Engineer: The site on this bacterial HMA domain-containing protein puts exposed leucine and methionine beside glutamates and lysines, so a binder has to cover a greasy patch while accommodating the charges around it.

The target sequence is: MRKIFISFLLFFIMSCSSDSSTAKLELKTIQCLMCSAKIEESVAKIDGVKNVSVDLKGQSGKVVYKASLVDMSKIEDVITELGYDVNGKKADPIAYQNLELCCKKPQ

The starting nanobody is: QVQLQESGGGLVQAGGSLRLSCAASGNISSMKFVGWYRQAPGKEREFVAGIFKGETDYADSVKGRFTISRDNAKNTVYLQMNSLKPEDTAVYYCAAIASGSPELYWGQGTQVTVSS

Folding the sequences together gives this model.
């Protein structure tokens, strides 16, 4: 008599499959390298953001983030609160008025 | 926290040259943006030059005459000013943005006076 005890070890496979999301940022109102730096440093400190890069000439950016920790609405709100438009969302007008001149469109 | 100290200002004749330095202290290994601004009497502070991620940018009024550079080993930012004109007369300010914050740090300024 073969007694095969199959111990069903329930391995909790903590499925930490990649939860990274990648999104584009349309940044039509950035004008100078200081704009790029302010956006990168503000977005980079958001919990759940893994990477952010702003391209001044392309007036655009790329963000990599953990969708379990942060959504795009929060990332966009941080940018509009700095005084920049993002993805069709309008900047906070008081924040825009407080930007340095190189960050505003000349007349 | 970052502290910025400008030096190298002074009086110079039109057509002359000056080199401004900005010594940074504190947690300076993390400066992301560095730049120079200037303010003439009765005018708003204006952008002169900046560096971010190896890219440089200049105000149109100084292109071809001014050169910004940085020396990370010395934690110093430079502005080489050539072919100076009386309209370059201003207080020159060093500015920086450190990693992890959009806050802009300012130096106290150095006077540049260009006589004709």
């Amino acid at each position: 008599m073969r007694k095969i005890f199959i111990s069903f070890l329930l391995f909790f496979i903590m499925s930490c499959s990649s939860d990274s999301s990648t999104a584009k940022l349309e940044l039509k109102t950035i004008q100078c390298l200081m704009c790029s730096a302010k956006i990168e440093e503000s977005v980079a400190k958001i919990d759940g953001v893994k990477n952010v890069s702003v391209d001044l000439k392309g007036q655009s950016g790329k963000v990599v983030y953990k969708a379990s920790l942060v959504d795009m609405s929060k990332i966009e709100d941080v940018i509009t609160e700095l005084g920049y438009d993002v993805n069709g969302k309008k900047a906070d007008p008081i924040a825009y008025q407080n930007l340095e001149l190189c960050c505003k469109k000349p007349q | 926290q970052v502290q910025l100290q400008e030096s190298g200002g002074g009086l110079v004749q039109a057509g002359g040259s000056l080199r401004l330095s900005c010594a940074a202290s504190g947690n300076i290994s993390s400066m992301k943006f560095v730049g120079w601004y200037r303010q003439a009497p009765g005018k708003e502070r204006e952008f002169v030059a900046g560096i971010f991620k190896g890219e440089t940018d200049y105000a149109d009024s100084v292109k071809g005459r001014f050169t910004i550079s940085r020396d990370n080993a010395k934690n110093t930012v430079y502005l080489q000013m050539n072919s100076l004109k009386p309209e370059d007369t201003a207080v020159y300010y060093c500015a920086a943005i450190a990693s992890g914050s959009p806050e802009l740090y300012w130096g106290q300024g150095t006077q540049v006076t260009v006589s004709s």

Analyst: Every structure and binding outcome here is a prediction, with nothing measured. Numbering runs sequentially along each chain, not by an antibody scheme.

Engineer: The first trial pairs F52K in CDR2 with P102Y in CDR3. What happens?

Analyst: The pair is predicted to weaken binding. Lys52 hydrogen-bonds to target Ser36 and forms a salt bridge with target Glu40, but binder Lys53 loses its own bridge there. Tyr102 keeps proline's contact with target Leu82 while giving up Lys38 and Ser42. The binder seems to swap one charge pair for another and cover less surface.

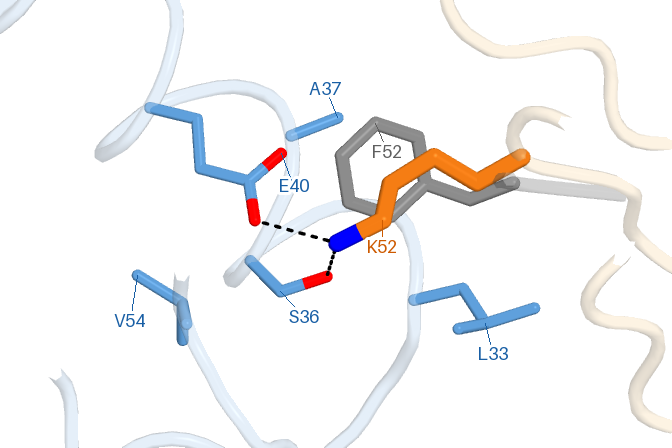
F52K is shown with the old side chain gray, the new one orange, and target residues including Ser36 and Glu40 blue. In every panel, a dashed line is a polar contact in that particular model; some don't hold up in repeat predictions, and the text doesn't count them.

Engineer: What about K53Y and G100E, again on the starting sequence?

Analyst: They are predicted to weaken binding greatly, and no reliable pose emerges. Tyrosine cannot keep Lys53's salt bridge to target Glu40. Gly100's backbone hydrogen-bonds to target Glu41, so a glutamate there might be repelled.

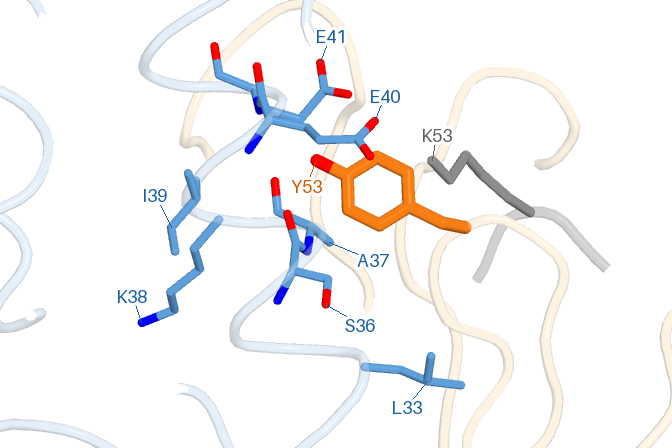
K53Y is laid onto the earlier design's pose, near target Ala37, Glu40 and Glu41.

Engineer: And two leucines, F52L and G100L?

Analyst: Together they are predicted to strengthen binding, and this becomes the parent sequence. Leu52 still lies against target Leu33, Ser36 and Ala37, but leaves Glu40. Leu100 retains the backbone bond and reaches target Ala44 and Lys45. Binder Ile97 gains target Ala37 and Glu41, while Pro102 shifts from target Lys38 to Lys45. Broader packing may explain the gain, though neither mutation is isolated.

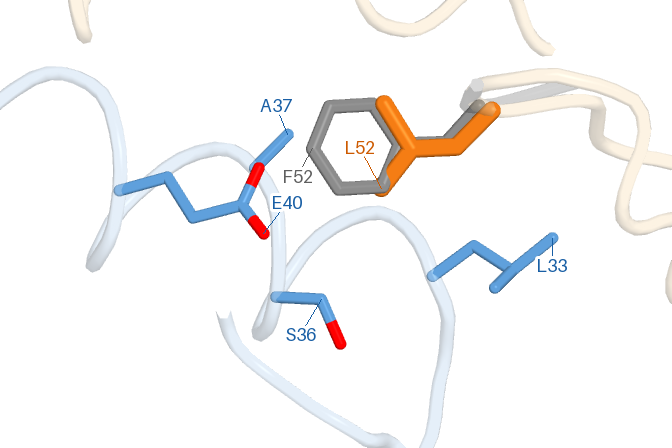
F52L appears beside target Leu33, Ser36, Ala37 and Glu40.

Engineer: How do T56S in CDR2 and A98S in CDR3 fare?

Analyst: This trial is predicted to diminish binding sharply. In the parent sequence, Thr56 only grazes target Leu33, as Ala98 does target Glu41. The variant cannot be placed with confidence, and those faint contacts don't explain why.

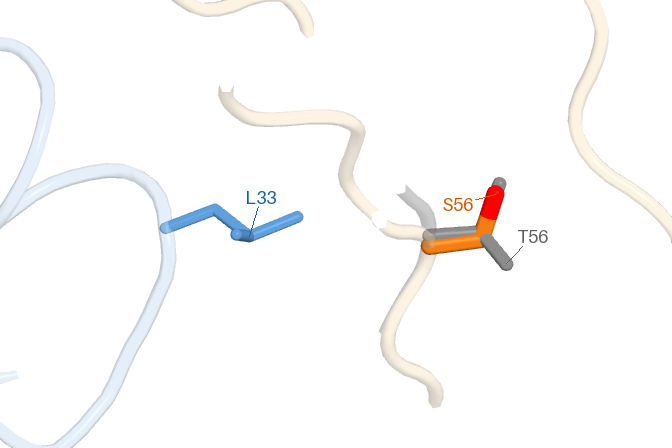
T56S is overlaid on the earlier pose beside target Leu33.

Engineer: What comes of G50D and D57E in CDR2, with L100G?

Analyst: The combination is predicted to boost binding, so all three mutations enter the parent sequence. Asp50 rests against target Leu33, which glycine hardly reached. Glu57 keeps aspartate's contact with Leu33, adds target Cys32 and hydrogen-bonds to the Leu33 backbone, plausibly because it is one carbon longer. Restoring Gly100 gives up target Ala44 and Lys45 but preserves the backbone bond. Binder Pro102 moves from target Lys45 back to Lys38, adding a backbone hydrogen bond. The credit belongs to the set.

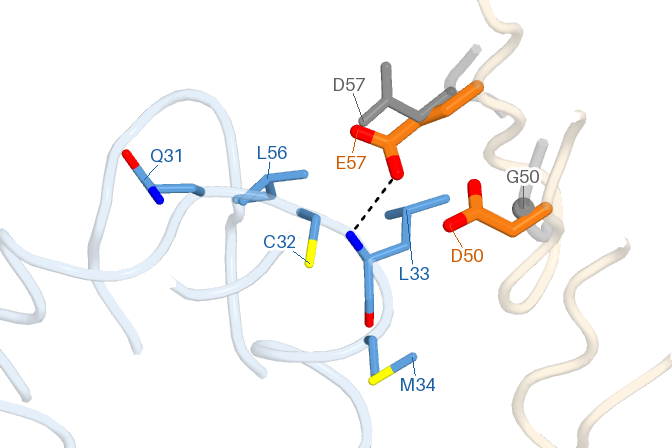
D57E and G50D are shown with target Gln31, Cys32, Leu33 and Met34.

Engineer: Take K32V in CDR1, with S99R and L104A in CDR3.

Analyst: Those are predicted to weaken binding. Positions 32 and 99 meet target Glu41 much as before. Ala104 still touches target Met34, now joined by framework Tyr37 and Trp106, but Pro102 loses its packing against target Lys38. Alanine may be too small to fill leucine's place.

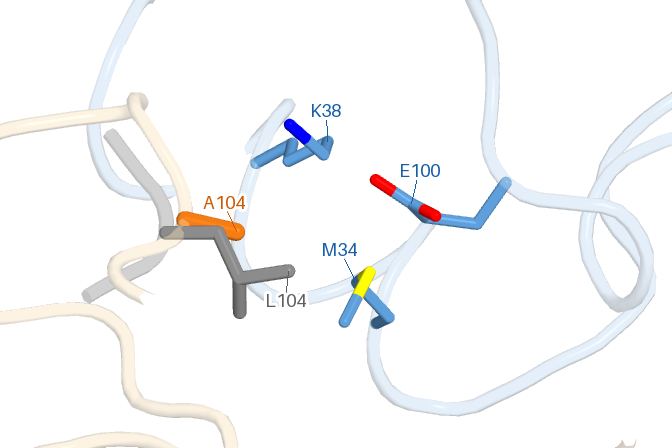
L104A appears with target Met34, Lys38 and Glu100.

Engineer: What do F33M in CDR1 and G100N do?

Analyst: They are predicted to diminish binding severely, leaving no trustworthy pose. The parent's Phe33 covers target Leu33, Met34 and Ala37, a nonpolar patch that may suit a flat ring better than a flexible chain. Asn100 could also contribute.

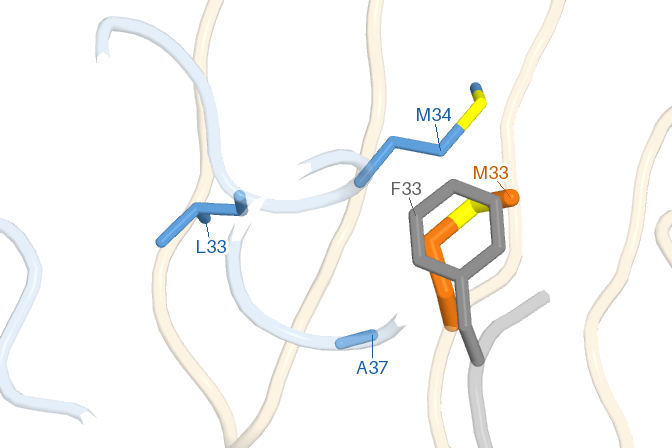
F33M is shown against target Leu33, Met34 and Ala37.

Engineer: Suppose F33M comes with E55M instead?

Analyst: That too is predicted to weaken binding greatly. Both methionines keep their predecessors' partners, and binder Lys32 gains salt bridges to target Glu40 and Glu41. However, Pro102 loses its hydrogen bond and packing with target Lys38. The new charge pairs apparently fail to compensate.

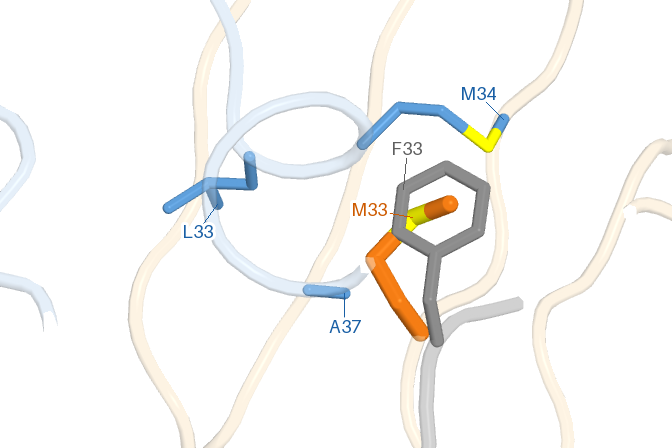
Target Leu33, Met34 and Ala37 are drawn around F33M.

Engineer: How about K53Y with L104A?

Analyst: The two are predicted to diminish binding substantially. Tyr53 replaces the salt bridge to target Glu40 with a hydrogen bond. Ala104 only brushes target Met34, although framework Tyr37 and Trp106 now reach it. Lost charge attraction and thinner hydrophobic cover could both matter.

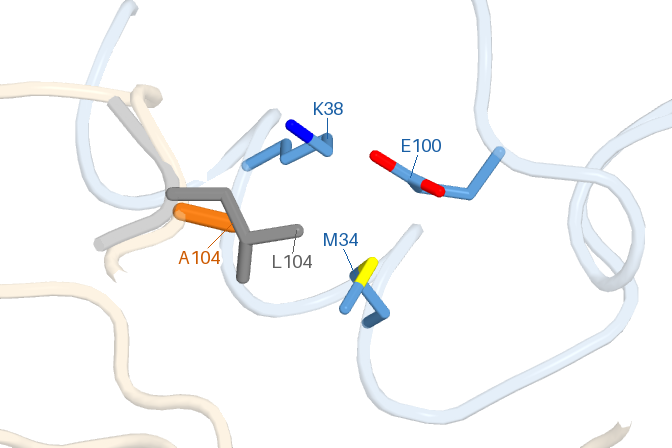
L104A is drawn near target Met34, Lys38 and Glu100.

Engineer: And I51T, E55W and E57D, all in CDR2?

Analyst: This set is predicted to weaken binding sharply. Thr51 stays marginal, and Trp55 contacts target Leu33 as glutamate did. Asp57 has no stable contact, losing target Cys32 and Leu33 along with the backbone bond. That fits a need for glutamate's reach, though the other mutations may share the blame.

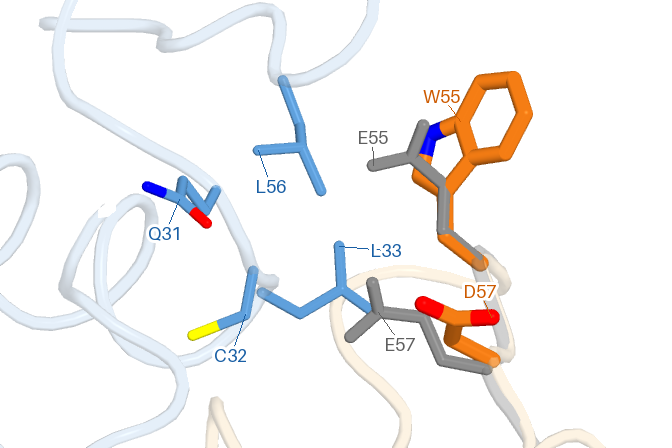
E57D and E55W appear with target Gln31, Cys32, Leu33 and Leu56.

Engineer: What is the result of K32T and K53R?

Analyst: They are predicted to diminish binding. Thr32 stays against target Glu41 and adds a hydrogen bond, while Arg53 preserves the bridge to target Glu40. The contacts don't account for the decline.

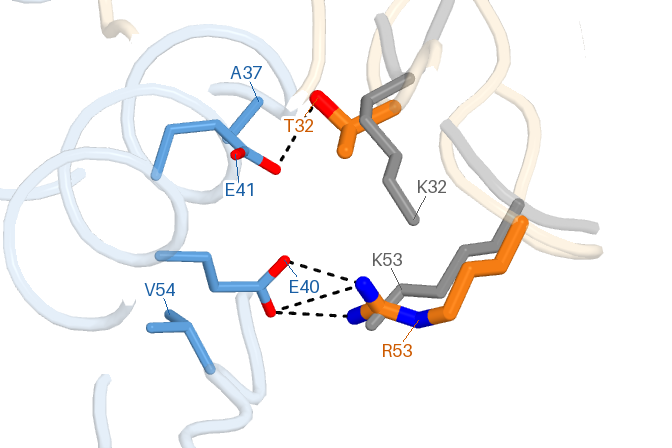
K53R and K32T are shown near target Ala37, Glu40 and Glu41.

Engineer: Consider F33L, A98K and G100S.

Analyst: That trial is predicted to weaken binding greatly, with no dependable pose. It removes the ring from the target's nonpolar patch and enlarges two CDR3 residues near target Glu41. Either change could disturb the fit.

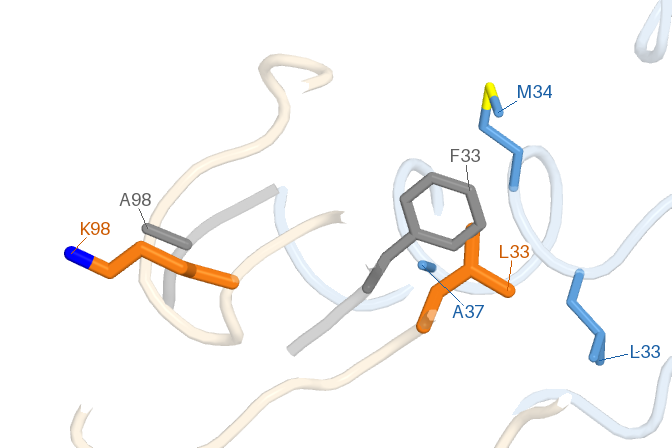
F33L and A98K appear with target Leu33, Met34 and Ala37.

Engineer: Where do D50N, I97R and A98D lead?

Analyst: They are predicted to diminish binding severely, and the complex is too uncertain to read. In the parent sequence, Ile97 nestles against target Ala37, Lys38 and Glu41. A long, charged arginine may fit poorly there, but its effect can't be separated from the others.

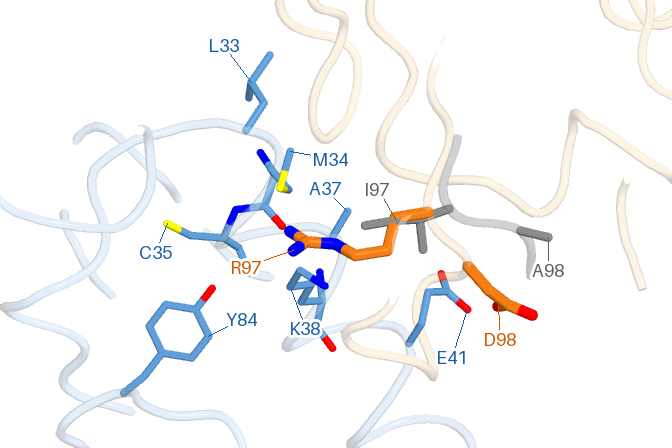
I97R and A98D are laid onto the earlier pose near target Ala37, Lys38 and Glu41.

Engineer: What about L52I and G100A?

Analyst: Though chemically modest, they are predicted to weaken binding drastically. With no credible pose, I can only infer: isoleucine branches nearer the backbone and might crowd the target helix at Ser36 and Ala37. Size alone is an unlikely problem at binder position 100, which earlier accepted leucine.

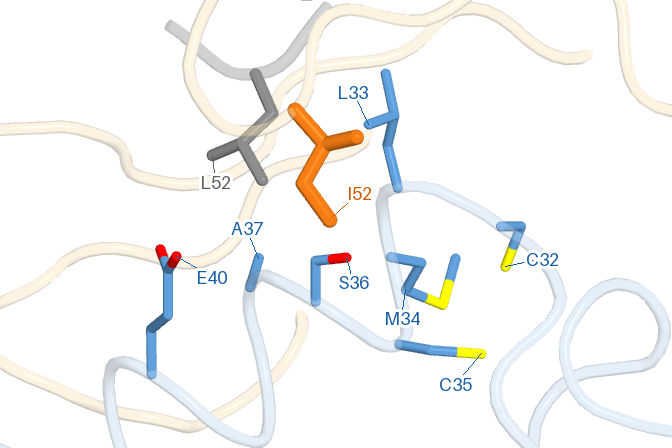
L52I is superimposed on the earlier pose beside target Leu33, Ser36 and Ala37.

Engineer: How does the trial with F33A, G100E and L104F go?

Analyst: It is predicted to diminish binding greatly. Ala33 scarcely reaches the nonpolar patch, and binder Glu100 lacks the backbone bond to target Glu41. Binder Glu57 also loses its hydrogen bond. Phe104 keeps target Met34 and adds the target's Glu100, while framework Tyr37 and Phe47 meet target Cys102, but those gains seem insufficient.

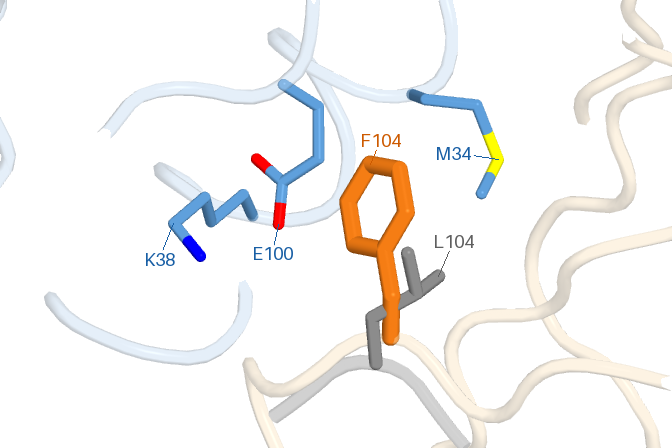
L104F is shown beside target Met34, Lys38 and Glu100.

Engineer: And L52M with E57K?

Analyst: These mutations are predicted to weaken binding. Met52 keeps leucine's partners, but Lys57 merely skims target Gln31 and Leu33. Unlike glutamate, a lysine side chain cannot accept a hydrogen bond from the backbone, which may matter here. Binder Pro102 also lets go of target Lys38, while Lys32 gains bridges to target Glu40 and Glu41.

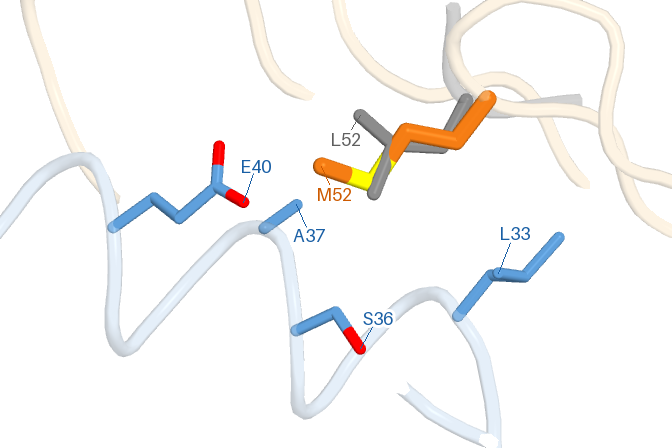
L52M appears with target Leu33, Ser36, Ala37 and Glu40.

Engineer: What follows from K32V, A98V and S99R?

Analyst: They are predicted to leave binding about the same, so the parent sequence stays. Val32 leans on target Glu41 as lysine did, and the other two remain at its fringe. K32V and S99R also accompanied L104A earlier, which points to Ala104 in that decline, unless Val98 compensates here.

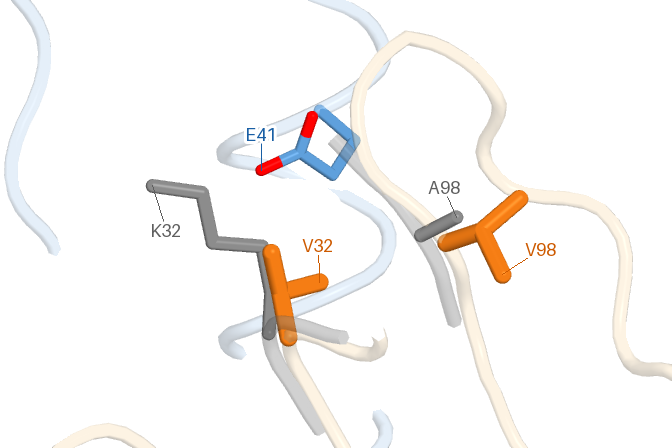
K32V and A98V are drawn with target Glu41.

Engineer: How do D50V, K53Y and I97E fare?

Analyst: Together they are predicted to weaken binding sharply, and no pose is convincing. Tyr53 removes the positive charge facing target Glu40, while Glu97 would put an acid near target Glu41. Both plausibly make a poorer match to that acidic stretch.

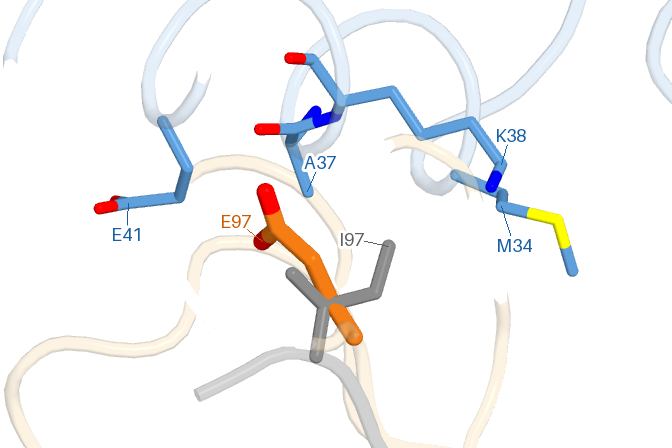
I97E is overlaid on the earlier pose near target Met34, Ala37, Lys38 and Glu41.

Engineer: Which design is best overall?

Analyst: The one carrying G50D, F52L and D57E, with position 100 back at glycine. These mutations are predicted to strengthen binding over the start, and the interface is modelled with confidence.

Its sequence is: QVQLQESGGGLVQAGGSLRLSCAASGNISSMKFVGWYRQAPGKEREFVADILKGETEYADSVKGRFTISRDNAKNTVYLQMNSLKPEDTAVYYCAAIASGSPELYWGQGTQVTVSS

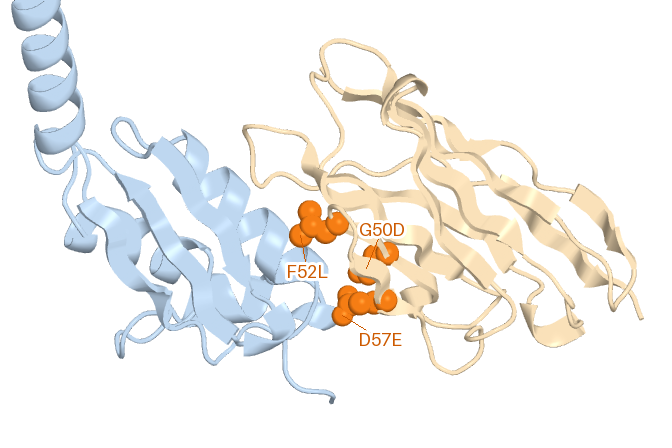
The whole final complex shows the target in pale blue, the binder in pale orange, and side chains that differ from the start as orange spheres.

Engineer: So what does this target want from a binder?

Analyst: The predictions favor a hydrophobic center with well-placed polar groups around it. Aromatic Phe33 covers target Leu33, Met34 and Ala37, flanked by aliphatic Leu52, Ile97 and Leu104. Asp50 and Glu55 border target Leu33, and Glu57 has the length to hydrogen-bond to its backbone. Lys53 supplies a positive charge for target Glu40, while Gly100 and Pro102 make backbone hydrogen bonds to target Glu41 and Lys38, respectively. Binder positions 32 and 99 look more permissive.

They disfavor losing the ring at binder position 33, placing tyrosine at 53, shortening or reversing the acid at 57, charging 97, or shrinking 104. Because the mutations came in groups, each of these preferences is an inference. Extra salt bridges are no assurance of better predicted binding when existing packing and backbone bonds are lost.